Mutating a minibinder against an SRPBCC domain-containing protein

Target, from Desulfosudis oleivorans: MTLKSFLDTRRHSMFKKEIHTEIDIDAKPDVVWNVLVDLAAYPEWNPMVKEAGGAVQAGQRLCLRYHPEGQKSRIFKPLLLVVLPGRELRWQGQPGIRFLLESEHIYLLKETTGGKTHLDHDMVFWGLLIPPVKNLIDKTIRGPFNDLNRALKLRAEGMGTN

Starting binder, 73 residues: GFTEKDKKGILEARYDPKFVKGLRKVMDILKKGNFDAKNVDWDAIEKILSKMSPEFAHLIRKIVKYVLDLFSQ

The site on the target combined a largely hydrophobic loop from Pro95 to Leu101, a nonpolar, mostly helical stretch from Leu128 to Ile137, and a polar edge around Lys72 and Arg74. The binder approached it with helices 1, 2 and 4 and several loop residues. All structures and effects here came from comparing computer predictions, and none was measured. Every mutation was in the binder.

The first variant, with Tyr15 to Lys and Gln73 to Asn, was predicted to grip the target more tightly. In helix 1, Tyr15 had grazed target Arg11, whereas the lysine found no lasting partner. Loop residue 73 brushed target Gly70, Gln71 and Lys72 both before and after. These faint contacts did not explain the gain. Both mutations were carried forward as the running best.

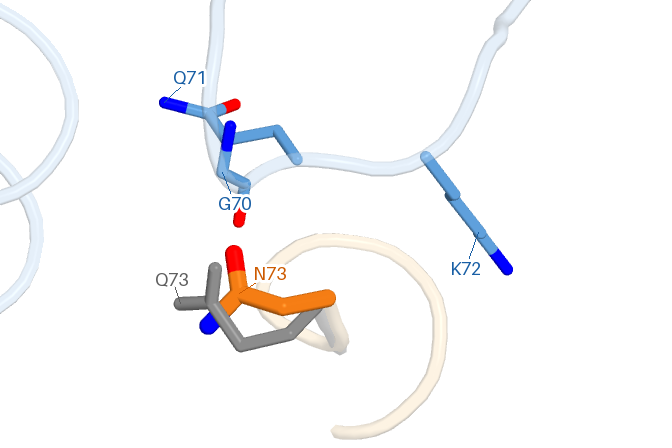
Gln73 to Asn beside target Gly70, Gln71 and Lys72, with the old side chain gray, the new one orange and target residues blue. Throughout, dashed lines are the polar contacts of just the one model drawn; a bond that most other predictions lack is treated as absent in the text.

With Phe2 to Tyr and Asp69 to Asn, the next variant performed far worse in the model than the running best. Tyr2 still lay against target Ile97 and added a hydrogen bond to the backbone of Arg98. Asn69, in helix 4, kept its backbone bond to target Arg74 and gained a hydrogen bond to Lys72. However, binder Tyr66 lost its bond to the backbone of target Pro95. Removing a negative charge beside a basic edge may also have hurt. Neither mutation was kept.

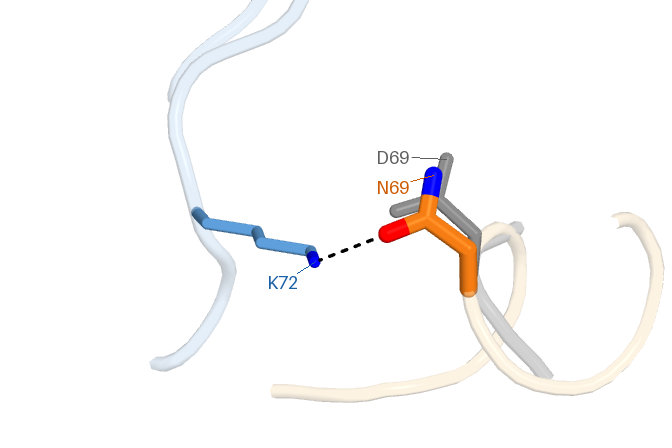
Asp69 to Asn beside target Lys72.

With Asp69 to Glu and Asn73 to Gln, predicted affinity decreased, and the pair was dropped. Glu69 preserved the charge but lost the backbone hydrogen bond to target Arg74, while Gln73 made the same glancing contacts as the asparagine. Charge alone may therefore not have been enough at position 69, though the reversal at 73 could have contributed.

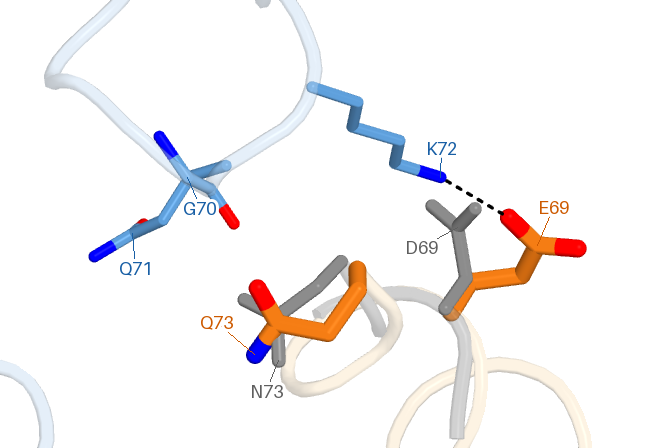
Asn73 to Gln and Asp69 to Glu, with target Gly70, Gln71 and Lys72.

Per the model, Lys31 to Arg, Phe71 to Tyr and Ser72 to Thr together probably impaired recognition severely. The variant could not be placed reliably on the target and was discarded. Lys31 had only skimmed target Pro132, but Phe71 had nestled against Val133, Leu136 and Ile137, a greasy patch where a hydroxyl would be hard to satisfy. Binder Ser72 had hydrogen-bonded to target Lys72 and, through the backbone, to Arg74, an arrangement that a branched side chain might have disturbed.

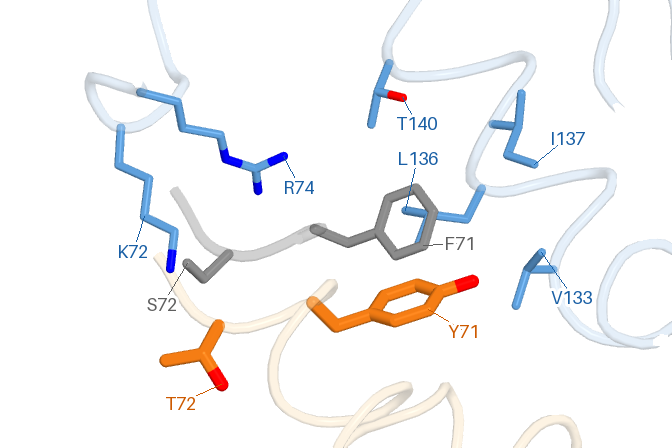
Phe71 to Tyr and Ser72 to Thr, with target Lys72, Arg74, Val133, Leu136, Ile137 and Thr140.

The computed outcome of Leu11 to Glu and Leu70 to Val was a more stable complex. Glu11 rested on target Phe99 as the leucine had. Val70 retained both the backbone bond to target Arg74 and the contact with Pro95, and neighboring Phe71 now reached target Leu101. The smaller valine may have let helix 4 settle closer, and the glutamate may have suited the nearby target Arg98. Both entered the running best.

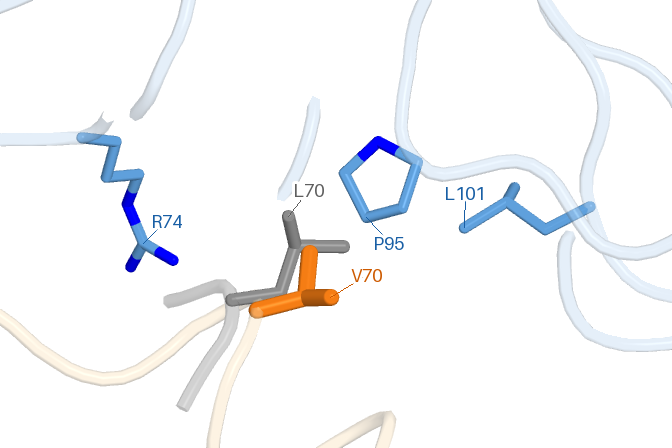
Leu70 to Val near target Arg74, Pro95 and Leu101.

The form carrying Glu11 to Tyr and Lys31 to Ile was predicted to hold the target about as tightly as the running best, which stayed in place. Tyr11 remained on target Phe99, and Ile31 turned a light touch on Pro132 into real packing. Binder Val67 reached target Leu129 and Asn73 bonded to the backbone of Gly70, but binder Phe35 left Val133 and Ile63 left Leu129. Gains and losses apparently canceled.

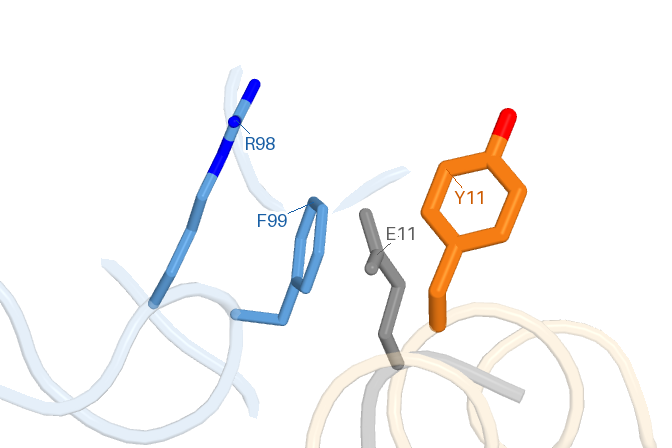
Glu11 to Tyr near target Arg98 and Phe99.

Against the target, the variant with Arg24 to Val and Phe35 to His fared far worse in the prediction and was set aside. In helix 2, Arg24 had leaned on target Pro132, but the short valine held no contact. Loop residue Phe35 had covered target Val133 and Leu136, whereas the smaller, more polar histidine met only Leu136. Binder Ser72 also lost its bond to target Lys72. Thinner cover of the nonpolar helix was a plausible cause.

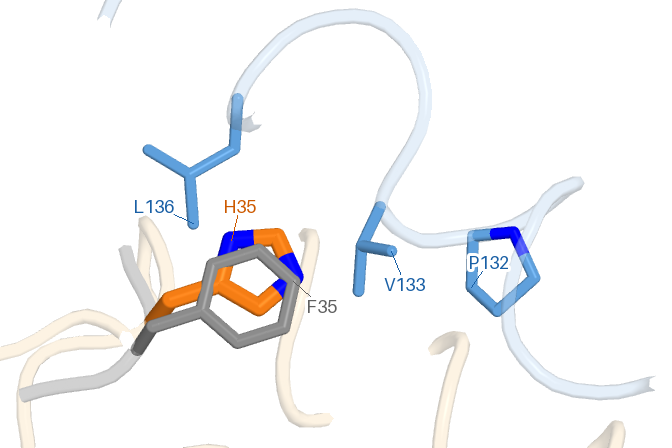
Phe35 to His beside target Pro132, Val133 and Leu136.

After Arg14 to Tyr and Ser72 to Tyr, expected affinity fell steeply, with no trustworthy binding arrangement, so neither was retained. Arg14 had rested on target Phe99, and Ser72 had supplied hydrogen bonds at the polar edge. A bulky ring might have crowded either spot, but there were no dependable new contacts to check.

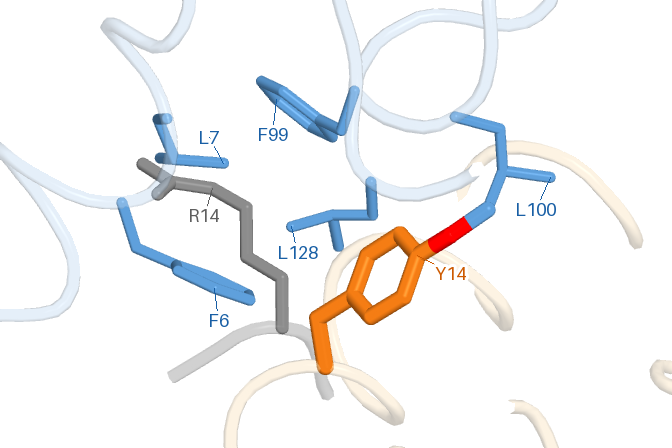
Arg14 to Tyr near target Phe6, Leu7, Phe99, Leu100 and Leu128.

According to the model, Arg14 to Gln, Arg24 to Met and Tyr66 to Phe probably enhanced recognition. Gln14 stayed on target Phe99 and added a hydrogen bond to Arg10, replacing a positive charge in an arginine-rich neighborhood. Met24 packed against target Leu128 instead of Pro132. Phe66 kept the ring contacts with target Pro95, Ile97 and Leu101, but gave up Leu129 and the hydrogen bond to the Pro95 backbone, so that bond appeared dispensable here. Binder Phe71 also slipped off Leu101. All three mutations joined the running best, with their separate contributions unknown.

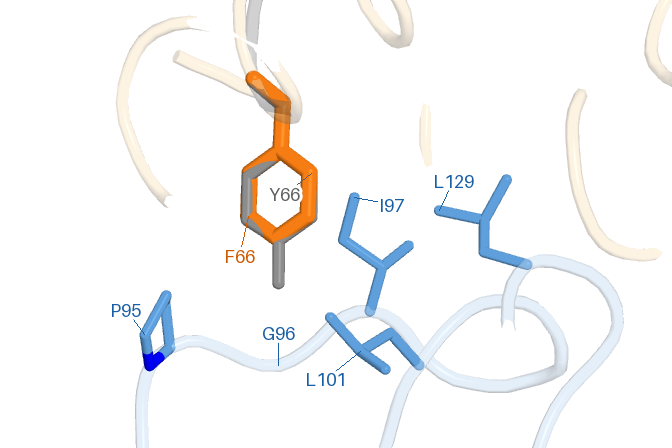
Tyr66 to Phe among target Pro95, Gly96, Ile97, Leu101 and Leu129.

Phe2 to Tyr combined with Phe66 to Met greatly destabilized the modeled complex and was not adopted. Tyr2 stayed on target Ile97, but Met66 lost that residue, suggesting that a flexible chain covered the loop less well than a ring. Helix 1 contacts shifted too: Glu11 left target Phe99 while packing on Arg98, and Gln14 traded its bond to Arg10 for the Arg98 backbone and a contact with Leu100. Binder Ile63 lost target Leu129.

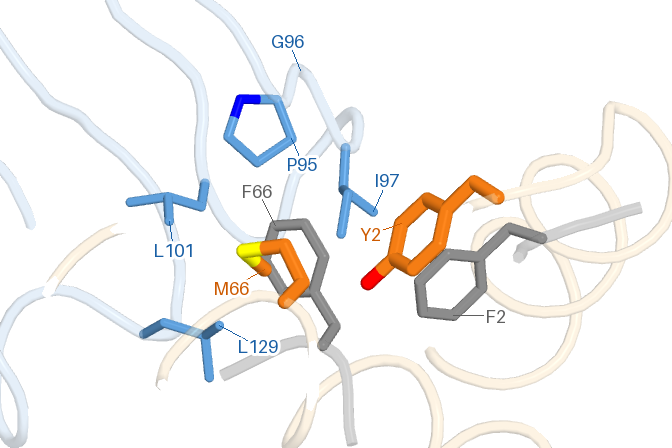
Phe66 to Met and Phe2 to Tyr, with target Pro95, Gly96, Ile97, Leu101 and Leu129.

The Phe35 to Val and Ser72 to Leu form was predicted to grip far less tightly and was discarded. No convincing complex emerged. Valine was probably too short to span target Val133 and Leu136 as the ring had, and leucine lacked the serine's hydroxyl for the polar edge. Either could have been responsible.

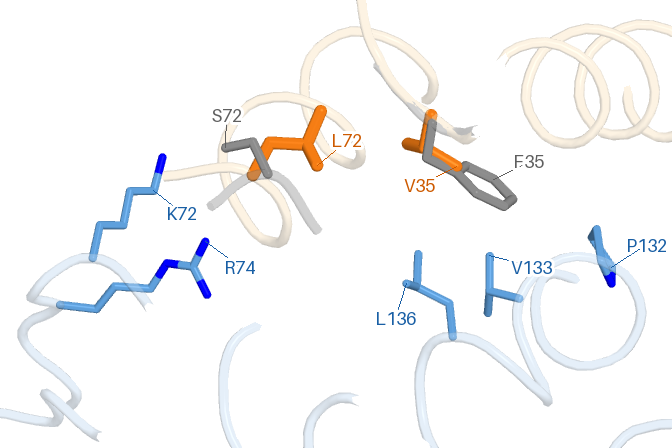
Phe35 to Val and Ser72 to Leu, laid onto the earlier design's pose, with target Lys72, Arg74, Pro132, Val133 and Leu136.

The variant with Ile10 to Glu and Phe71 to Tyr did far worse than the running best in the calculation, and its placement was too uncertain to read. Ile10 had packed against target Leu100, and Phe71 against Val133, Leu136 and Ile137. Both mutations put polar groups where nonpolar surfaces had met, which probably carried a cost for shedding water. Neither was carried forward.

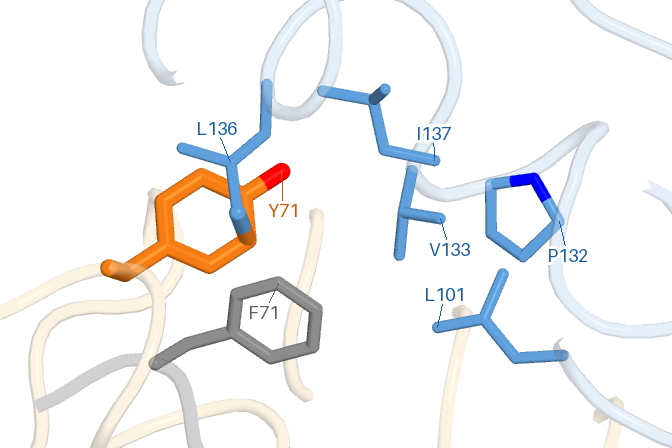
Phe71 to Tyr near target Leu101, Pro132, Val133, Leu136 and Ile137.

With Glu11 to Ile and Gln14 to Leu, affinity was predicted to drop sharply, leaving the running best unchanged. Both new side chains touched target Phe99, and Leu14 added Leu100. But the salt bridge that Glu11 had by then formed with target Arg98 disappeared, as did the bond from Gln14 to Arg10. Binder Phe2 and Lys7 gained contacts on the Pro95 loop, while Leu23 lost target Leu129, Phe66 lost Ile97 and Asp69 lost a backbone bond to Lys72. The extra packing apparently could not offset these losses.

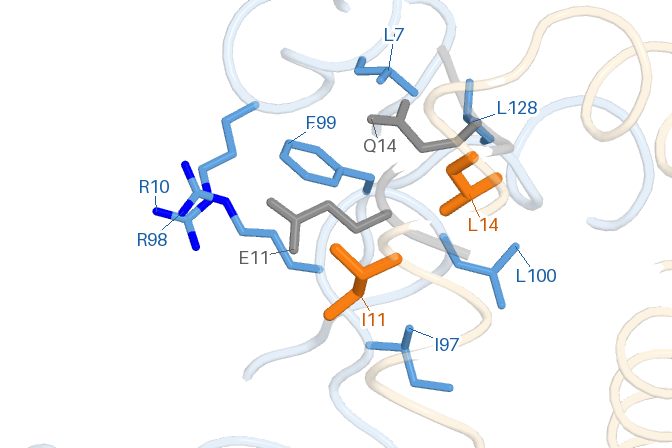
Gln14 to Leu and Glu11 to Ile, with target Arg10, Arg98, Phe99 and Leu100.

In the model, Phe2 to Ile and Phe35 to Ile probably impaired recognition, and they were not kept. Ile2 still met target Ile97, but Ile35 held only Leu136 and lost Val133, as histidine had. Binder Lys31 gained target Pro132, while Gln14 lost its bond to Arg10. This suggested that position 35 needed reach as well as hydrophobicity.

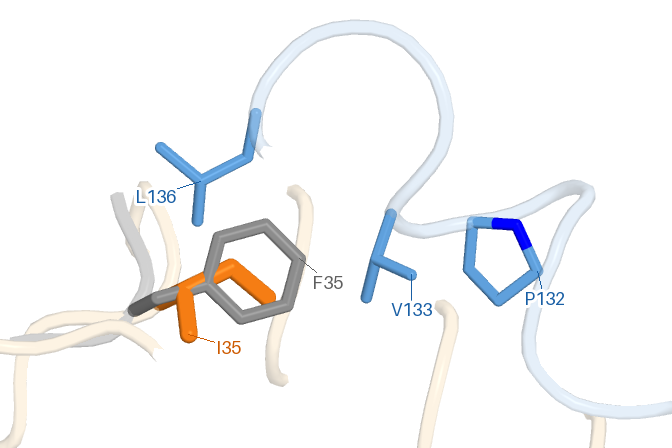
Phe35 to Ile beside target Pro132, Val133 and Leu136.

The predicted result of Ile10 to Tyr and Gln14 to Ile was a much less stable complex, despite added contacts. Tyr10 kept target Leu100, reached Ile97 and Arg98, and bonded to the Arg98 backbone. Ile14 packed on target Leu7, Phe99 and Leu128 but could not hydrogen-bond to Arg10. Binder Lys15 and Phe71 picked up target Leu3 and Leu101, respectively, while Leu23 lost Leu129. A bulkier helix 1 may have displaced helix 2. The pair was dropped.

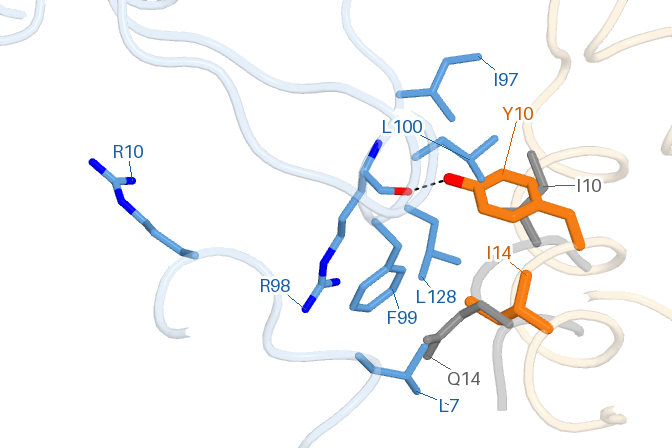
Gln14 to Ile and Ile10 to Tyr, with target Leu7, Arg10, Ile97, Arg98, Phe99, Leu100 and Leu128.

The form with Phe2 to Leu, Phe66 to Met and Ser72 to Leu was expected to hold the target far more weakly and was not retained. Leu2 remained on target Ile97, but Met66 kept only Pro95, and Leu72 lost the serine's bonds to target Lys72 and Arg74. Binder Glu11, Gln14 and Ile63 lost the same partners as in the earlier Met66 variant. New contacts, including binder Leu23 with target Leu100 and Phe71 with Thr140, apparently did not compensate.

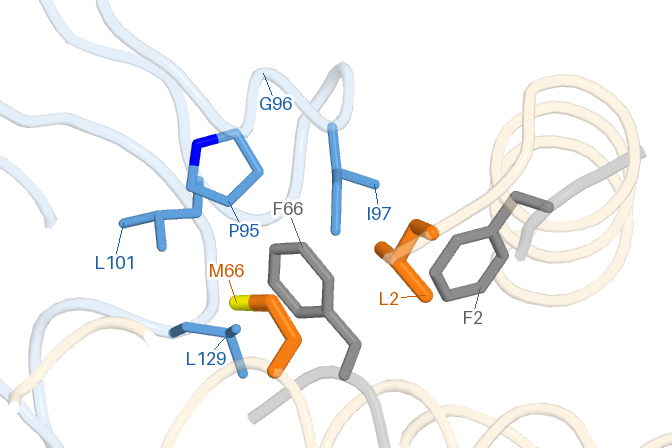
Phe66 to Met and Phe2 to Leu, with target Pro95, Gly96, Ile97, Leu101 and Leu129.

The best design overall carried Leu11 to Glu, Arg14 to Gln, Tyr15 to Lys, Arg24 to Met, Tyr66 to Phe, Leu70 to Val and Gln73 to Asn. It was predicted to bind far better than the starting binder, with a confidently modeled interface.

Final binder: GFTEKDKKGIEEAQKDPKFVKGLMKVMDILKKGNFDAKNVDWDAIEKILSKMSPEFAHLIRKIVKFVLDVFSN

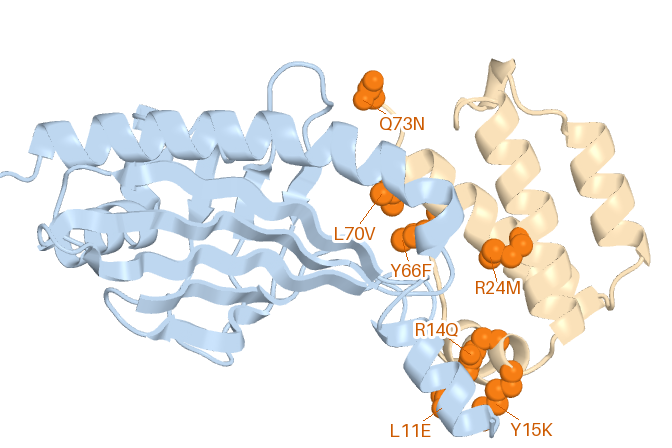
The whole final complex, with the target pale blue, the binder pale orange and side chains that differ from the start as orange spheres.

Although no mutation was tested alone, the predictions favored a broad nonpolar face. Binder Phe35 and Phe71 covered target Val133 and Leu136, and Phe66 spanned Pro95, Ile97 and Leu101. Binder Phe2, Ile10 and Val70 completed the packing on that loop, while Val20, Leu23, Met24, Met27 and Ile63 met target Leu128, Leu129 and Pro132. At the rim, the predictions favored polar partners: binder Gln14 for target Arg10, and Asp69 and a small Ser72 for target Lys72 and Arg74. Binder position 11 was more tolerant, though glutamate could pair with target Arg98.

The predictions argued against smaller side chains at binder position 35, methionine at 66, tyrosine at 2 or 71, glutamate or tyrosine at 10, hydrophobic replacements at 14 and anything larger than serine at 72. Additional contacts did not help when established ones were lost in exchange.